Interviewer: The target is the rRNA maturation RNase YbeY from Lentisphaerota, possibly just one domain of it.

Target sequence: MKILLHKSPHAPALRQRRQLLALLRRAQQLLAGENSCERGVLQVVLLGRQEMAALNGLHLQHQGATDVITYDFRNGPEPEMFLDEDCVMAEIYLCPEVAAEVSGKYQQSRSRELILYALHGLLHLYGEDDLTLEDRASMRAAEERLLSALAQEFDLDAVAAF

Starting nanobody, numbered sequentially: QVQLVESGGGLVQAGGSLRLSCAASGSIFSFVTIGWYRQAPGKQRELVAAINVAGDTKYADSVKGRFTLSRDNAKNTVYLQMNSLKPEDTAVYYCNVMSFNPYWGQGTQVTVSS

Folding the sequences together gives this model.
């Protein structure tokens, strides 16, 4: 899978964009295993708070900005169209300003928090969910396992700094 | 709060061209994937073209090489250029945000006569 990172002008600039891409590629390898088929594209998009709030309101009529939104084209009406060549398989939308706000509350780096949002979106693509209490517990366990593995290779407090 | 309005449909002879417009209101236009769909009478709505945030385009096999999708962020508009039109392209054409939006506009009618 090709991973693309895009940033709105209204979102803050990443200090180590290449390191974040490397982390995301490694996370995808850990989830897909040795024999993954690399036909699709994952696009990760950083949005400003107002942009995320507008997208979130469109999605299920929620209000305000949220941390992450994931859209999987493989679950859409025309999945074959997106698997054919360099087709985009999925998109993950992140809000760095929400990461900064939440991380301050829990005394964690904003870098680690933003990584968690990206990994949450990626885990959705590999079958995790958060709609029930059981699903949320499974997602949280998967997040912790993935964060622990990535921390052995990356500085989670610096890689997604902004 | 993204609202999308389709326009540019009409009657055209086979082999002709039309350009459809999808005008957006709201600030997030440049950061969402936009899809063009069509629905012929008695058929299911189908996705025919999509353009992502980076400007990459994808097309259904039935329209590859004939349709071209582009976006103009300054005008908050996505264009579908339809060339070499065929009678089987006759449908109501809709645009929508691919990420998720259950609400559809009225669409724009495209009719291709032989």
């Amino acid at each position: 899978m090709k991973i693309l990172l895009h940033k709105s002008p209204h979102a803050p600039a990443l200090r180590q964009r290449r390191q974040l891409l490397a982390l995301l590629r490694r996370a995808q390898q850990l989830l897909a295993g040795e024999n993954s088929c690399e036909r699709g594209v994952l696009q990760v998009v950083l949005l400003g708070r107002q942009e995320m709030a507008a997208l979130n309101g469109l999605h299920l009529q929620h209000q305000g900005a949220t941390d992450v939104i994931t859209y999987d084209f493989r679950n859409g009406p025309e999945p074959e169209m997106f698997l054919d060549e360099d087709c985009v398989m999925a998109e993950i939308y992140l809000c760095p300003e929400v990461a900064a706000e939440v991380s301050g509350k829990y005394q964690q780096s904003r870098s680690r928090e933003l990584i968690l949002y990206a990994l949450h979106g990626l885990l959705h693509l590999y079958g995790e969910d958060d709609l029930t209490l059981e699903d949320r517990a499974s997602m949280r366990a998967a997040e912790e396992r993935l964060l622990s593995a990535l921390a052995q290779e990356f500085d989670l407090d610096a890689v997604a700094a902004f | 709060q993204v609202q999308l309005v389709e326009s540019g449909g009409g009657l055209v002879q086979a082999g002709g061209s039309l350009r459809l417009s999808c005008a957006a209101s709201g600030s997030i236009f440049s950061f969402v994937t936009i899809g063009w769909y069509r629905q012929a009478p008695g058929k299911q709505r189908e996705l025919v073209a999509a353009i992502n945030v980076a400007g990459d385009t994808k097309y259904a096999d039935s329209v590859k090489g004939r349709f071209t999708l582009s976006r103009d962020n300054a005008k908050n508009t996505v264009y579908l250029q339809m060339n070499s039109l065929k009678p089987e392209d006759t449908a109501v054409y809709y645009c929508n945000v691919m990420s998720f939006n259950p609400y559809w506009g009225q669409g724009t009618q495209v009719t291709v006569s032989s």

Designer: Every structure and binding effect here is computed, and none is measured.

Interviewer: What does I28R do in the binder's CDR1?

Designer: Computed binding goes down. Ile28 rests against the target's helical Glu51 and Leu55, while the arginine candidate has no reliable pose. A salt bridge to Glu51 might seem possible, but nonpolar contact probably matters more here.

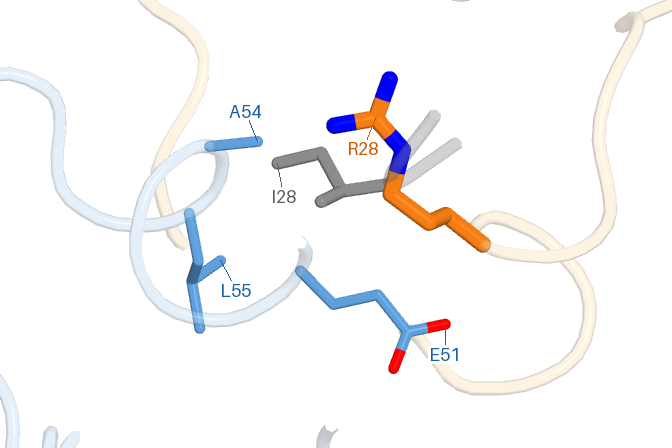
I28R beside the target's Glu51, Ala54 and Leu55, with the old side chain gray, the new one orange and target residues blue. These views use one predicted model apiece and draw its polar contacts as dashes; the text goes by what most predictions agree on, which may be fewer bonds.

Interviewer: And V53W, in CDR2?

Designer: It is predicted to bind about as well. Val53 touches the target's His6; tryptophan adds Leu4 and Gln43, with a hydrogen bond to the latter, and the binder's Phe31 also reaches His6. The extra contacts bring no clear gain, so valine stays.

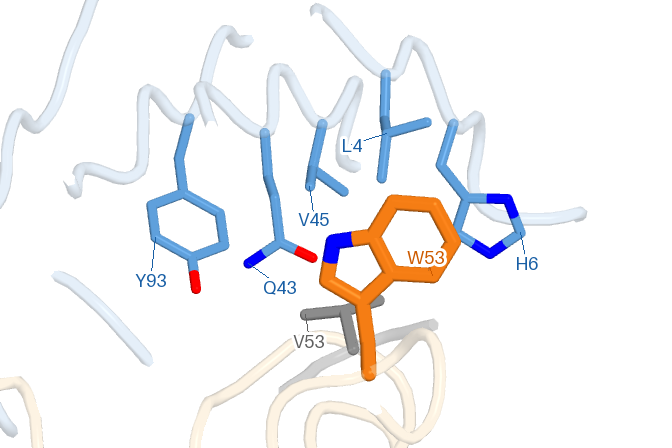
V53W with the target's Leu4, His6, Gln43, Val45 and Tyr93.

Interviewer: What about F31R, in CDR1?

Designer: That candidate is expected to be a much weaker binder. Phe31 lies against the target's Ser8, Pro9 and Leu47, and with arginine the complex cannot be placed with confidence. A flexible, charged chain is presumably a poor substitute for a ring on proline and leucine.

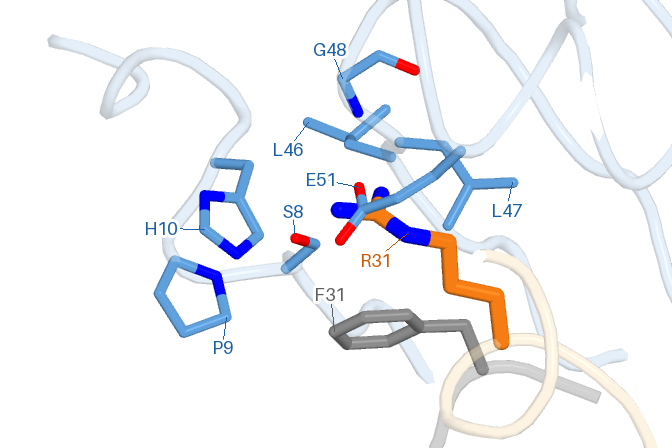
F31R, laid onto the earlier design's pose, with the target's Ser8, Pro9, His10, Leu47 and Glu51 among the residues drawn.

Interviewer: How does T33F fare, in the same loop?

Designer: It is inferior by the score. Thr33 touches the target's Phe73 and hydrogen-bonds to Glu91, whereas phenylalanine leaves the pose uncertain. The ring cannot make that bond and may also be too bulky.

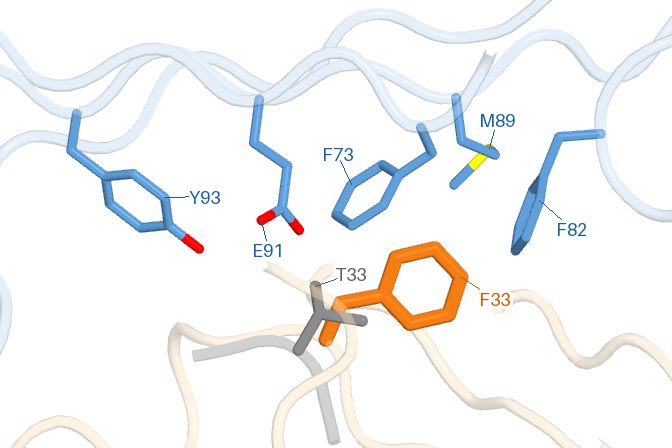
T33F with the target's Phe73, Phe82, Met89, Glu91 and Tyr93.

Interviewer: Suppose CDR3 takes S99Y and F100N together?

Designer: Computed binding hardly moves. Ser99 contacts the target's Tyr71, and tyrosine adds Phe73. Meanwhile Phe100 touches the target's His59, but asparagine finds no lasting partner. A gain may offset a loss, though the pair cannot show that. Neither is kept.

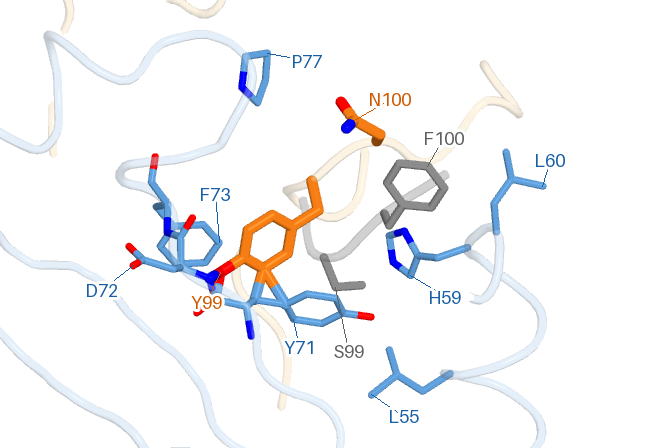
S99Y and F100N near the target's Leu55, His59, Leu60, Tyr71 and Phe73.

Interviewer: What happens with F31I plus Y103K in CDR3?

Designer: The pair is predicted to bind far worse, and no dependable pose emerges. Phe31's ring is gone from the target's Ser8, Pro9 and Leu47, while Tyr103 has no steady contact to lose. That casts suspicion on position 31, but the lysine could contribute too.

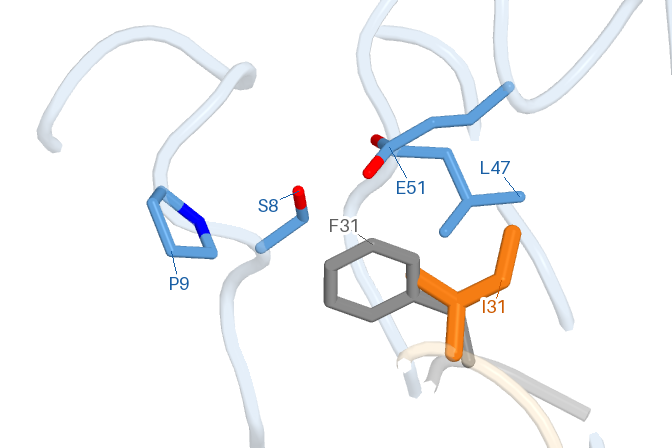
F31I with the target's Ser8, Pro9, Leu47 and Glu51.

Interviewer: And V97D, at the start of CDR3?

Designer: Computed binding falls sharply. Val97 only grazes the target's Leu58, yet aspartate leaves the binding mode unresolved. So light a contact hardly explains this; perhaps a charge in nonpolar surroundings unsettles the loop's base.

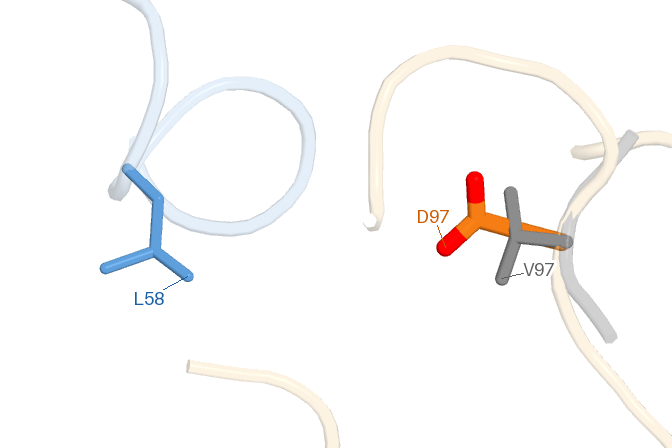
V97D beside the target's Leu58.

Interviewer: What comes of Y59D in CDR2, combined with S99T?

Designer: The candidate is level with the current lead by the score. Binder position 59 brushes the target's Met81 either way. Thr99 keeps serine's contact with the target's Tyr71 and adds Tyr93 and a backbone hydrogen bond to His59. The binder's Phe31 and Val32 also gain the target's Lys7 and Tyr93, respectively. With no net benefit, both changes are dropped.

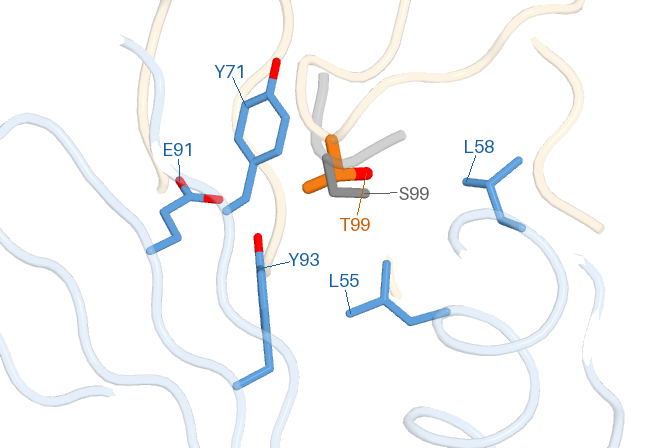
S99T with the target's Leu55, Leu58, Tyr71, Glu91 and Tyr93.

Interviewer: What does F31T give?

Designer: It is expected to be a weaker binder, with no trustworthy pose. Threonine is probably too small and polar to cover the target's Ser8, Pro9 and Leu47 as the ring does. Every replacement so far, alone or paired, is consistent with a preference for phenylalanine.

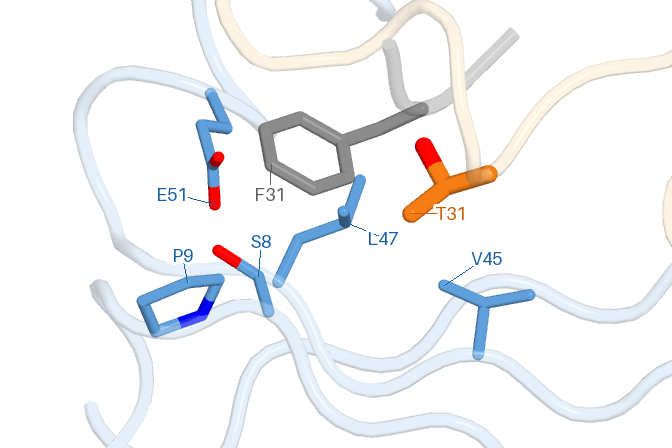
F31T with the target's Ser8, Pro9, Val45, Leu47 and Glu51.

Interviewer: How about V53L together with P102D in CDR3?

Designer: Computed binding goes up, and this becomes the current lead. Leu53 keeps valine's contact with the target's His6 and extends to Gln43. Asp102 meets the target's Leu60, where proline had no stable partner. In CDR1, Ser27 gains a hydrogen bond to the target's Glu51, and Phe31 reaches Lys7. The fit seems to improve in several places, but neither change can be credited alone.

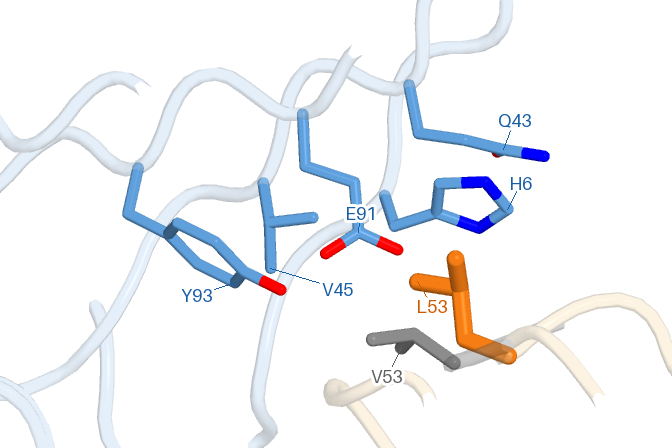
V53L with the target's His6, Gln43, Val45, Glu91 and Tyr93.

Interviewer: What is the effect of M98V, in CDR3?

Designer: It is predicted to bind better and is carried forward. Met98 contacts the target's Tyr71, Phe73 and Phe82, with a backbone hydrogen bond to Tyr71. Valine holds on to Tyr71 and Phe73, without that bond or a firm contact to Phe82. Contacts alone don't explain the gain; a compact, branched side chain may steady the loop against these rings.

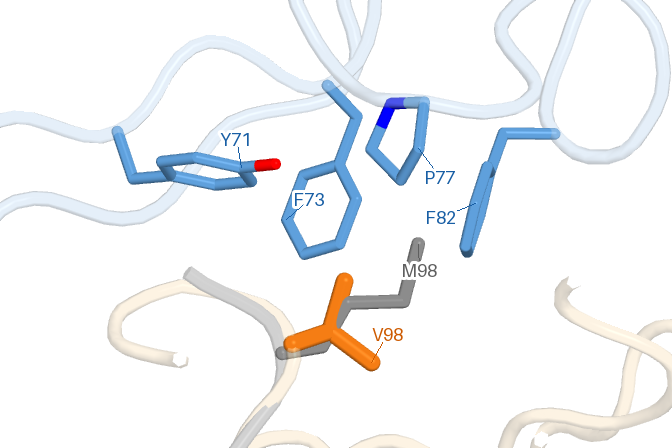
M98V with the target's Tyr71, Phe73, Pro77 and Phe82.

Interviewer: And N52S, in CDR2?

Designer: Computed binding is essentially unchanged. In the current lead, Asn52 only skims the target's Gln43 and Met89, and serine skims just Gln43. Little seems to depend on this swap, and asparagine remains.

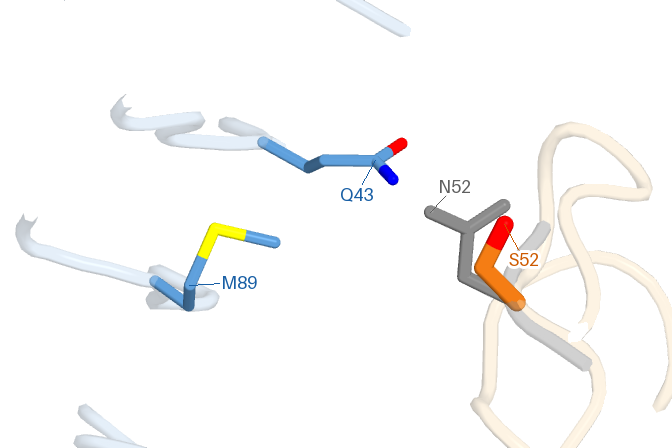
N52S with the target's Gln43 and Met89.

Interviewer: What about I28L, with A54T in CDR2?

Designer: This candidate is superior by the score and takes over as the current lead. Leu28 retains isoleucine's contacts with the target's Glu51 and Leu55 and adds its Leu47 and Ala54. The binder's residue 54 stays peripheral, lightly touching the target's Leu4 and Gln43 as alanine, and His6 and Gln43 as threonine. Leucine's wider nonpolar contact is a plausible cause, though it is not isolated.

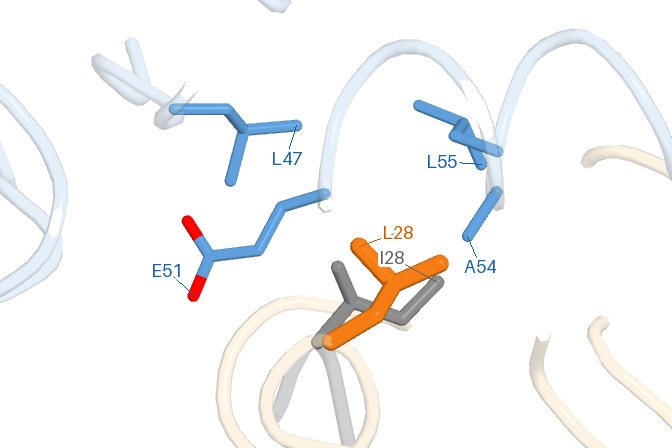
I28L with the target's Leu47, Glu51, Ala54 and Leu55.

Interviewer: How does S99G turn out?

Designer: It is expected to be a stronger binder, so glycine joins the current lead. Ser99 sits against the target's Tyr71, whereas glycine makes only glancing contact with Tyr71 and His59. Whatever contact the binder's Val98 still had with the target's Phe82 also goes. These losses cannot account for the gain, which might come from a subtle adjustment of the loop.

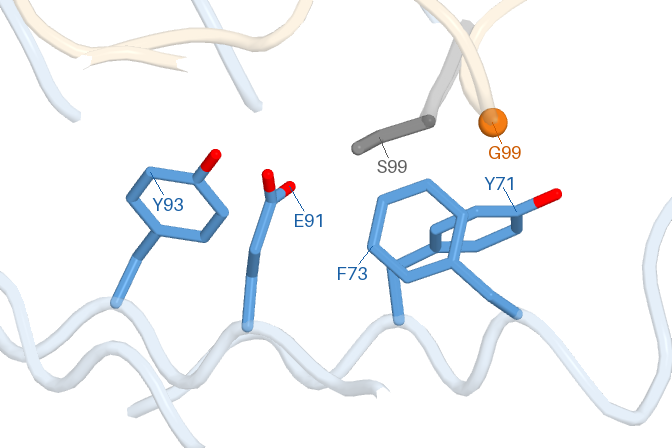
S99G with the target's Tyr71, Phe73, Glu91 and Tyr93.

Interviewer: And G99V, at that same position?

Designer: It is predicted to bind about the same, so glycine is retained. Valine replaces those glancing contacts with packing against the target's Leu55, Tyr71 and Tyr93. The binder's Ser27 and Leu28 pack more closely on the target's Glu51, and Phe100 reaches Asn56. Since valine does as well, glycine's flexibility is apparently not required.

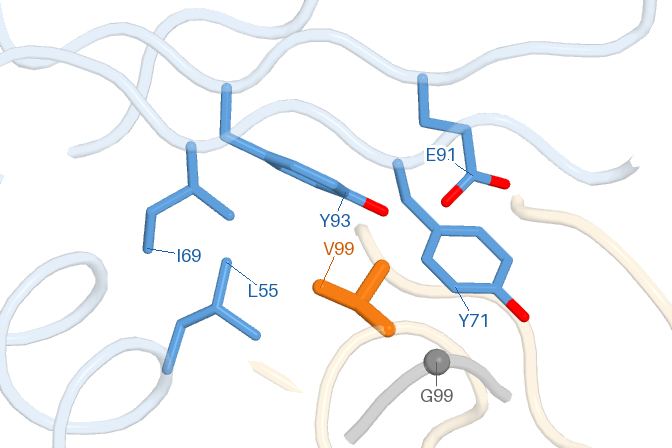
G99V with the target's Leu55, Ile69, Tyr71, Glu91 and Tyr93.

Interviewer: Which design is best overall?

Designer: The one carrying I28L, V53L, A54T, M98V, S99G and P102D. It is predicted to bind far better than the start, with a confidently modelled interface.

Final sequence: QVQLVESGGGLVQAGGSLRLSCAASGSLFSFVTIGWYRQAPGKQRELVAAINLTGDTKYADSVKGRFTLSRDNAKNTVYLQMNSLKPEDTAVYYCNVVGFNDYWGQGTQVTVSS

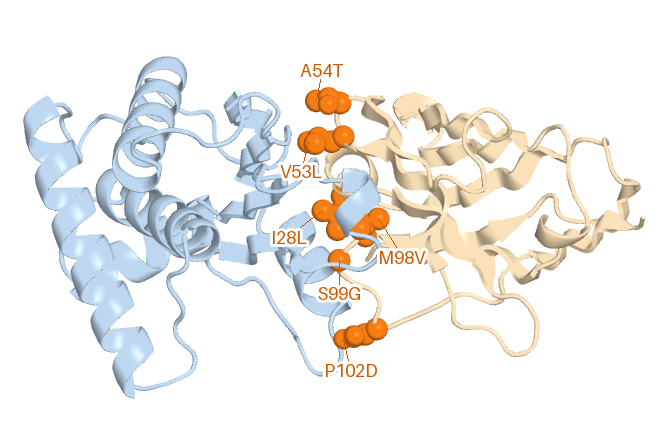
The whole final complex, with the target pale blue, the binder pale orange and side chains that differ from the start as orange spheres.

Interviewer: What does this target want from a binder?

Designer: The predictions favor nonpolar coverage with a few well-placed hydrogen bonds. In CDR1, they favor Phe31 across the target's Lys7, Ser8, Pro9, Val45 and Leu47, and an aliphatic residue such as Leu28 against its Leu47, Ala54 and Leu55. Small hydroxyl side chains supply hydrogen bonds, from Ser27 to the target's Glu51 and from Thr33 to its Glu91.

In CDR3, they favor compact Val98 on the target's Tyr71 and Phe73. The binder's Val97, Phe100, Asp102 and Tyr103 together cover the target's Leu58, His59 and Leu60. Elsewhere, Leu53 meets the target's His6 and Gln43, and the binder's Leu47 and Lys58 lie against Met81 and Phe82, though their individual worth is untested.

The predictions argue against arginine at binder position 28, aspartate at 97, a bulky ring at 33 and giving up the ring at 31. Positions 52, 53 and 99 are more tolerant, but extra contacts at 53 or 99 do not by themselves raise computed binding.